# Designing a minibinder against a thioredoxin-like fold

The binder covers a patch of helix and neighboring loops on its target, a thioredoxin-like fold domain-containing protein. The loops offer exposed backbone and several nonpolar side chains, while the helix mixes leucine and alanine with polar and acidic residues.

Target sequence: MSEESEKYEIIMLTQDGCGHCANAKNILKEKIDSGKIIVMDVIKDNQALDLANKYNVRGVPAIILKDKVTQLTESCELSLDGSKIVCKDKEVKL

Starting binder, 83 residues: NNNGYSERELQTYHDIRFEYAMFLRRLEQMPGITVAQIIARGEKELEEIIEEYREYLSERMIKRLRRSGREILDLALKSFAAQ

Predicted starting complex, target first:
């Protein structure tokens, strides 16, 4: 586990019934259960919809990554094996 | 199995619902927007989104999308009324 990810607040936007979201939740179960990754549903939760609109999220599962120090926030993708978060100009190890 | 739906068709179903929910959320946040406008513009937008992805959708899925869209619109209207 990389200490790199502890610099960030991590939200995973999901949609109930989505197979890719279910797979991501299974891969990330320990981090979700421990509170390291917060899961929100984009159909059921207006806050998740507001995040999706603000950061131009085009599909789920998606990652909202917020730097705890700078507060800079961006949307990113989860790698297929769940080992890292892939953003436009950086990767964050989980 | 996915009740005979392809993986792509199921993904398109979820993508359309997400896009529609996001549209309705932006719409209800517009200054001066009314319930009647949310309904009319929401119903039009859902049909436009469905048409954009029609080549990936069976008629059975389109009917399911319209039913789901009414449910999503109802959720948006409840949220709008609570503001």
């Amino acid at each position: 586990m990389s200490e790199e990810s502890e610099k960030y607040e991590i939200i995973m936007l999901t949609q109930d019934g989505c197979g890719h979201c279910a797979n991501a939740k299974n891969i990330l179960k320990e981090k979700i259960d421990s509170g390291k990754i917060i899961v929100m549903d984009v159909i059921k939760d207006n806050q998740a919809l507001d995040l999706a609109n603000k950061y131009n999220v085009r599909g789920v599962p998606a990652i909202i990554l917020k730097d705890k120090v700078t507060q800079l926030t961006e949307s990113c993708e989860l790698s297929l094996d769940g080992s890292k978060i892939v953003c436009k100009d950086k990767e964050v190890k989980l | 199995n996915n009740n005979g739906y392809s993986e792509r068709e199921l993904q398109t179903y979820h993508d359309i619902r997400f896009e529609y929910a996001m549209f309705l959320r932006r719409l209800e946040q517009m200054p001066g927007i009314t319930v009647a406008q949310i309904i009319a513009r929401g119903e039009k937008e859902l049909e436009e989104i469905i048409e954009e992805y029609r080549e990936y959708l069976s008629e059975r899925m389109i009917k399911r999308l319209r039913r789901s869209g009414r449910e999503i619109l109802d959720l948006a209207l409840k949220s709008f009324a609570a503001q």

All structures and outcomes here are computed predictions, plausible but untested by experiment.

The binder's helix 1 supplies most of the interface, with support from helix 3. Each variant mutates the running best, initially the starting design, and its mutations carry forward only if it ranks better.

## S79L

S79L, in helix 3, sends computed binding sharply down. Serine hydrogen-bonds to target N46, whereas leucine lies against target I43 and K44, and binder R17 loses its contact with I43. The added bulk may disturb how the neighboring helix 1 sits.

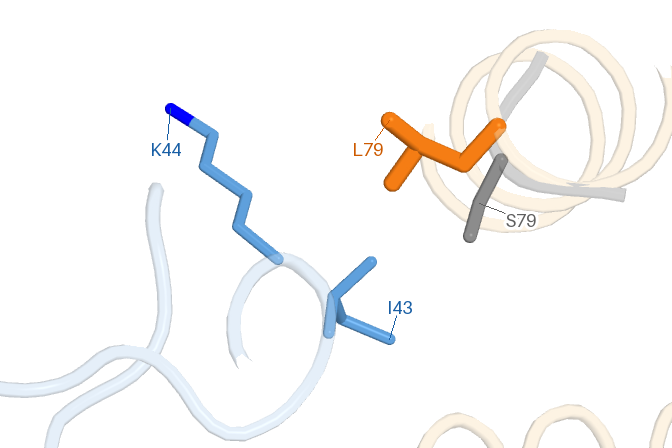
S79L beside target I43 and K44, with the old binder laid onto the new pose, the old side chain gray, the new one orange and target residues blue. Throughout, dashed lines are the polar contacts of just the one model drawn; the text follows the consensus of the predictions, so the two can differ.

## E45K

Reversing a charge in helix 2 with E45K leaves the ranking about the same. Neither side chain keeps contact with the target, which probably explains the indifference.

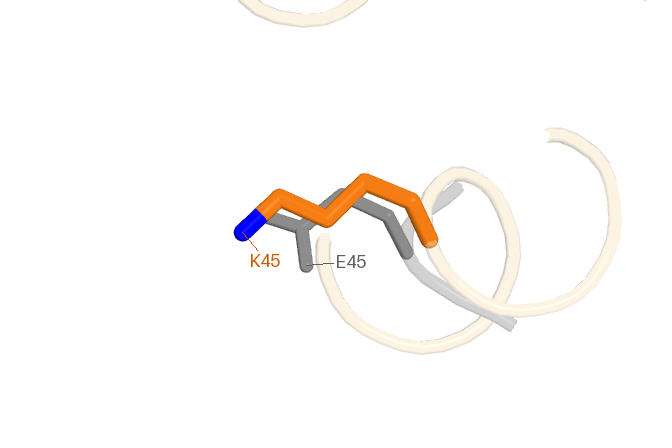
E45K, with no target residue near enough to draw.

## E7D

E7D, early in helix 1, is predicted to be tolerated. It shortens the side chain while preserving its charge, and neither version steadily engages the target in this pose.

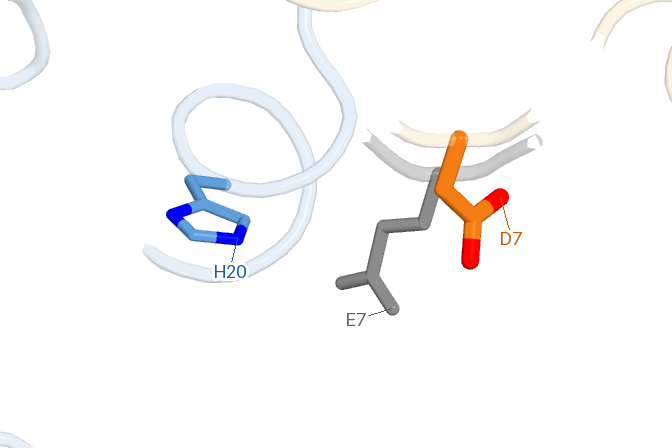
E7D with target H20.

## H14T and Q29H

Together, H14T and Q29H in helix 1 leave computed binding essentially unchanged. Threonine keeps the contact and backbone hydrogen bond with target Q15 but gives up G17 and C18, and position 29 loses its hydrogen bond to target D50. New hydrogen bonds from binder R17 to target Q15 and the D16 backbone may compensate.

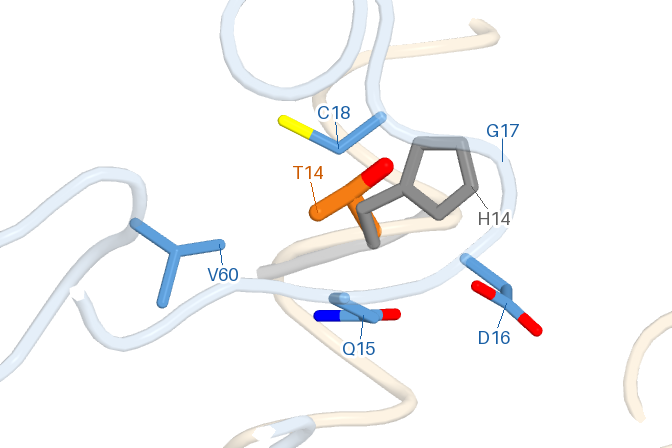
H14T with target Q15, D16, G17, C18 and V60.

## F18W

The F18W variant is predicted to bind far more weakly. Phenylalanine sits at the center of the interface, among target V42, A52 and the loop from V57 to V60. With tryptophan, the binder cannot be placed reliably, suggesting that the larger ring does not fit this largely nonpolar pocket.

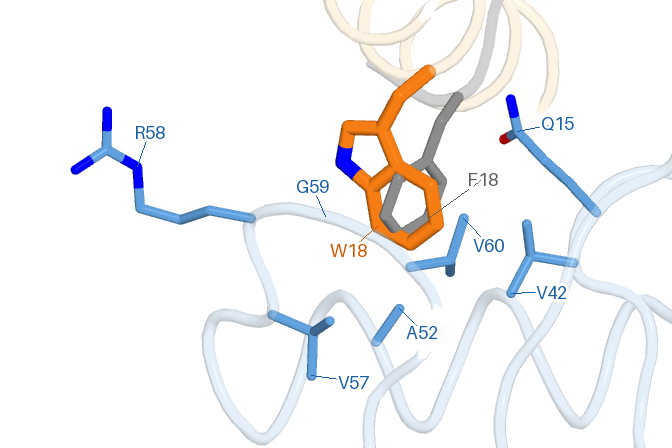
F18W with target Q15, V42, A52 and V57 through V60.

## H14S and M22I

Pairing H14S with M22I, both in helix 1, ranks worse. Serine retains only the backbone hydrogen bond to target Q15. Isoleucine touches target L49, replacing methionine's contacts with A52 and N53. Binder R17 gains the same hydrogen bonds as in the threonine variant, apparently too little compensation here. Either mutation, or both, could be responsible.

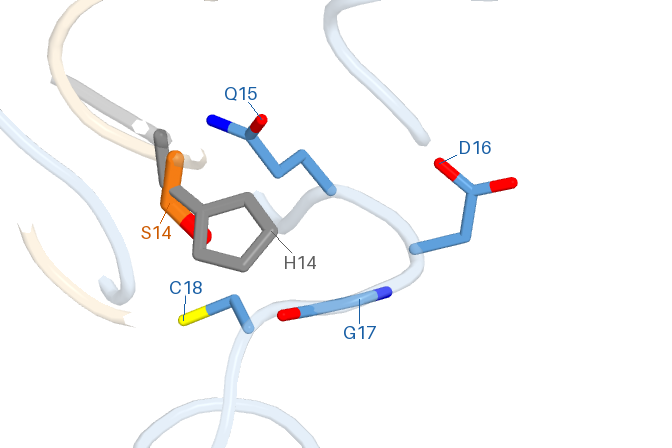
H14S with target Q15, D16, G17 and C18.

## V35A and R60K

With V35A in helix 2 and R60K in helix 3, computed binding holds level. Neither binder position has a lasting contact with the target before or after.

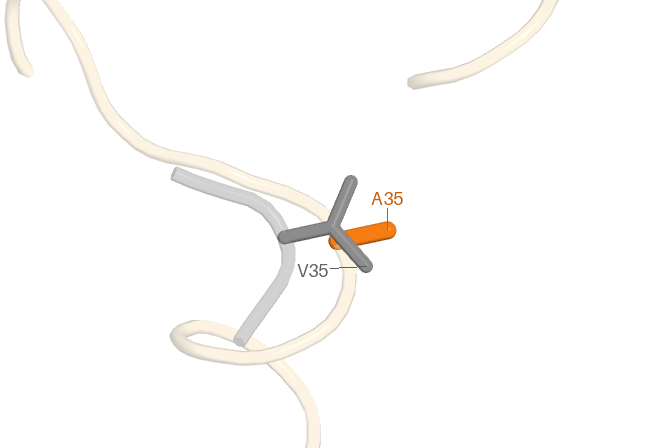
V35A, with no target residue close enough to show.

## A21F and R26P

The helix 1 pair A21F and R26P is predicted to be severely damaging. Alanine originally rests against target L49, and arginine hydrogen-bonds to target N53, but the variant has no dependable binding geometry. Phenylalanine may crowd the interface, while proline, lacking a backbone amide hydrogen, may distort the helix. This variant cannot separate those effects.

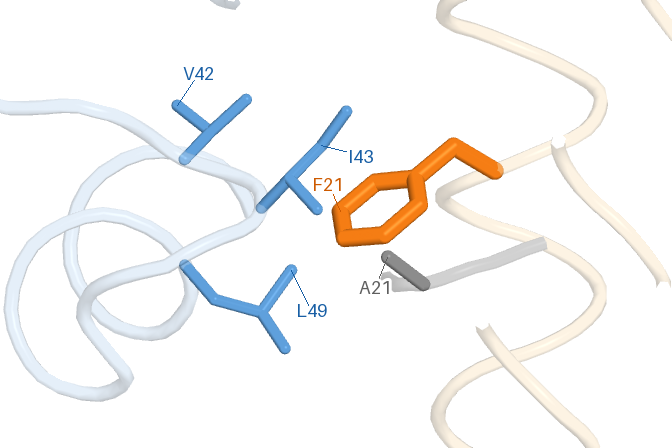
A21F with target V42, I43 and L49.

## Q11M

Q11M, in helix 1, ranks alongside the running best. Glutamine only grazes target H20 and methionine finds no steady partner, so little seems to be at stake.

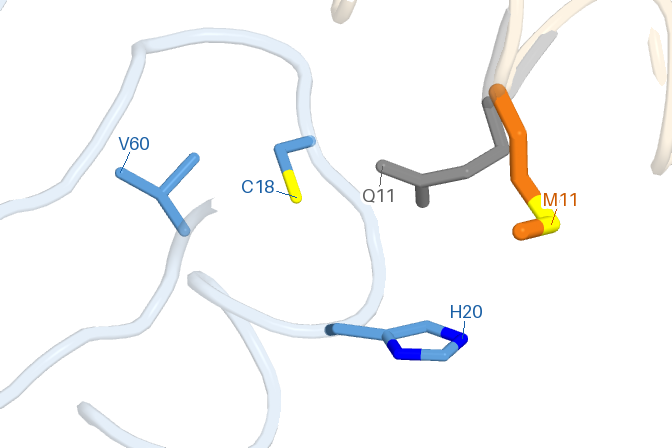
Q11M with target C18, H20 and V60.

## A21I

Computed binding falls steeply with A21I alone. Alanine's fit against target L49 gives way to an uncertain placement of the whole binder. Both larger residues tried here accompany large losses, suggesting that helix 1 approaches the target too closely to admit bulk.

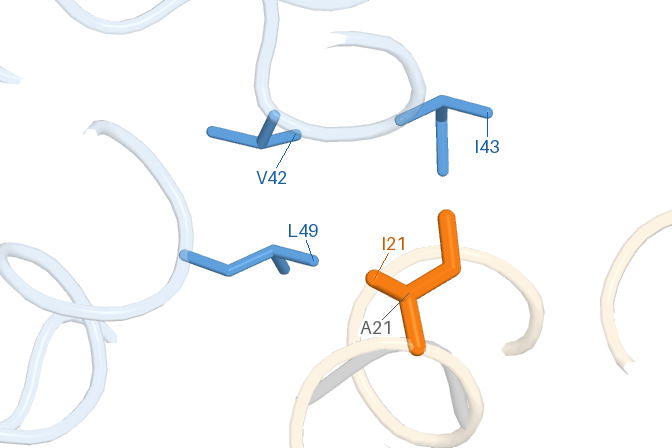
A21I laid onto the earlier design's pose, with target V42, I43 and L49.

## Q29L

Q29L makes no appreciable difference to the ranking. Leucine cannot form glutamine's hydrogen bond to target D50 and merely brushes that residue. As in the Q29H variant, the bond looks dispensable, perhaps because water competes for polar groups at the interface edge.

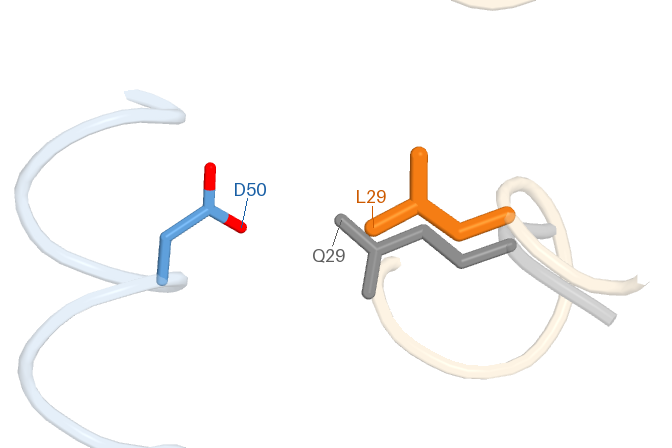
Q29L with target D50.

## H14D

The H14D variant is predicted to bind more tightly and becomes the running best. Aspartate trades histidine's contacts with target Q15, G17 and C18 for a hydrogen bond to target H20, a suitable donor for a carboxylate.

The pose also shifts. Binder R17 gains backbone-mediated hydrogen bonds with target Q15, D16 and G17 but leaves I43, while binder F18 and A21 lose touch with target A52 and L49, respectively. The gain may reflect this whole polar rearrangement.

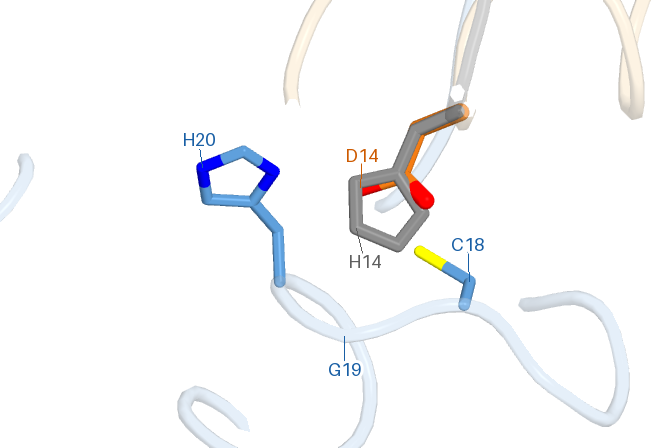
H14D with target C18, G19 and H20, the old binder laid onto the new pose.

## F18L

F18L raises computed binding and joins D14 in the running best. Phenylalanine spans target V42 and V57 through V60, whereas leucine touches just V42 and G59.

The binder shifts again: A21 regains target L49, and M22 gains a backbone hydrogen bond with target N53. Binder D14 exchanges its bond to target H20 for a backbone bond to Q15, and binder R17 loses its bonds to target Q15 and G17. A smaller nonpolar residue may let the helix settle better overall, despite touching less of the target itself.

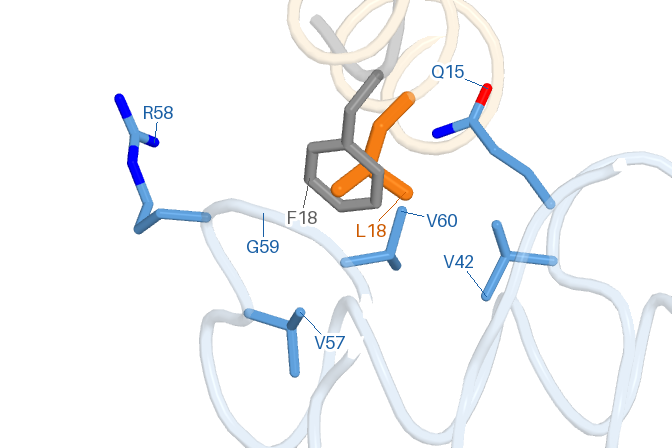
F18L with target Q15, V42 and V57 through V60.

## E7T and D14Y

Combining E7T and D14Y is predicted to be advantageous, and both carry forward. Binder E7 hydrogen-bonds to target H20 in the preceding pose, and threonine drops that link. Tyrosine keeps aspartate's backbone bond to target Q15 and contact with C18, adds packing against Q15 and G17, and hydrogen-bonds to the G17 and C18 backbone. Binder R17 loses its bond to target D16, while binder L18 reaches target V57.

A flat ring with a polar tip suits exposed loop backbone, making tyrosine a plausible source of the gain, although neither mutation is tested alone.

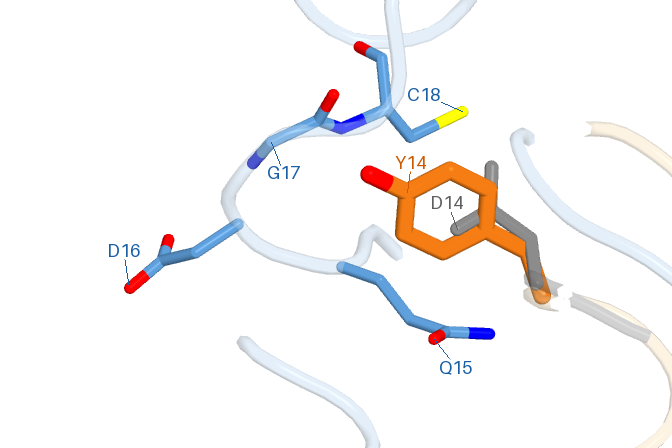
D14Y with target Q15, D16, G17 and C18.

## S79G

Removing a side chain with S79G leaves computed binding about where it was. The hydrogen bond to target N46 disappears, suggesting that leucine's earlier penalty owes more to bulk than to losing this bond, though the surrounding design now differs.

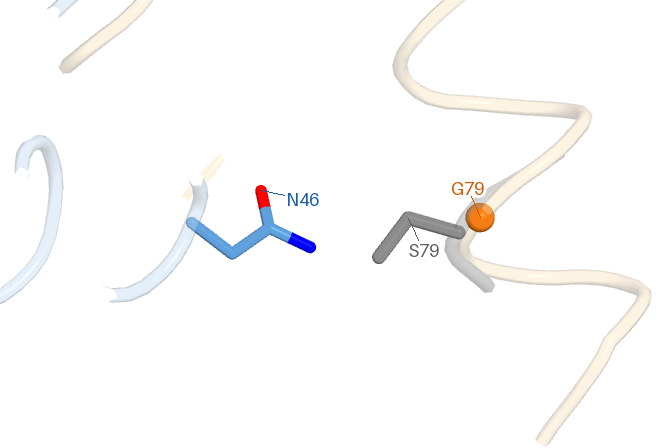
S79G with target N46.

## Y14W

Y14W ranks about the same, so tyrosine stays. Tryptophan keeps the backbone bond to target Q15 and covers Q15 through C18, but lacks the hydrogen bonds to the G17 and C18 backbone. Binder R17 and A21 also lose contact with target I43 and L49. Broader coverage of the loop may offset these losses.

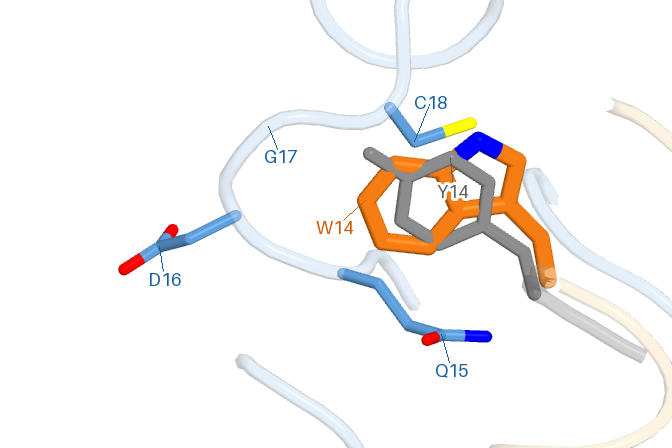
Y14W with target Q15, D16, G17 and C18.

## The resulting design

The overall best carries E7T, H14Y (by way of aspartate) and F18L. It ranks far better than the start, and its interface is predicted with confidence.

Final sequence: NNNGYSTRELQTYYDIRLEYAMFLRRLEQMPGITVAQIIARGEKELEEIIEEYREYLSERMIKRLRRSGREILDLALKSFAAQ

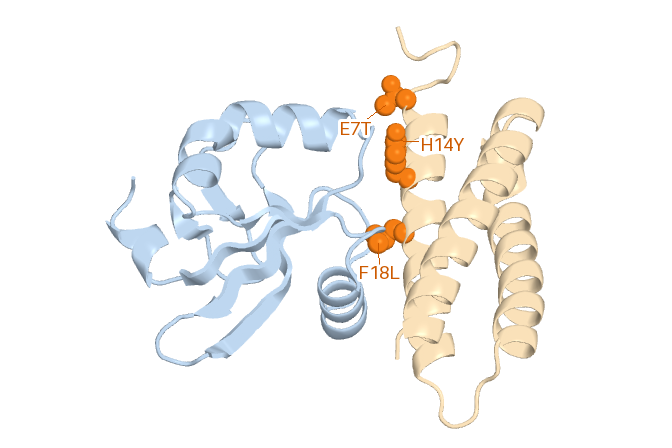
The whole final complex, with the target pale blue, the binder pale orange and side chains that differ from the start as orange spheres.

## What this target wants from a binder

The predictions favor a closely seated helix built around binder positions 14, 18 and 21. At 14, they favor tyrosine or tryptophan against the target loop from Q15 to C18, although aspartate also improves on histidine through a different pose. At 18, they favor a medium-sized nonpolar residue, leucine, facing target V42 and V57 through G59. At 21, they favor a small one, alanine, against target L49.

Around this core, binder R17 meets target Q15 and I43, binder M22 and R26 engage target N53, binder R25 forms a salt bridge with target D50, and binder I72 rests against target I43. None is mutated alone, so their individual requirements remain open. The hydrogen bonds from binder Q29 and S79 appear optional, and the mutations tried away from the interface change little.

The predictions argue against excess bulk at close contacts, namely tryptophan at binder position 18, large residues at 21 and leucine at 79. Proline within the binding helix and the pairing of H14S with M22I are also best avoided, though that evidence comes only from double mutations.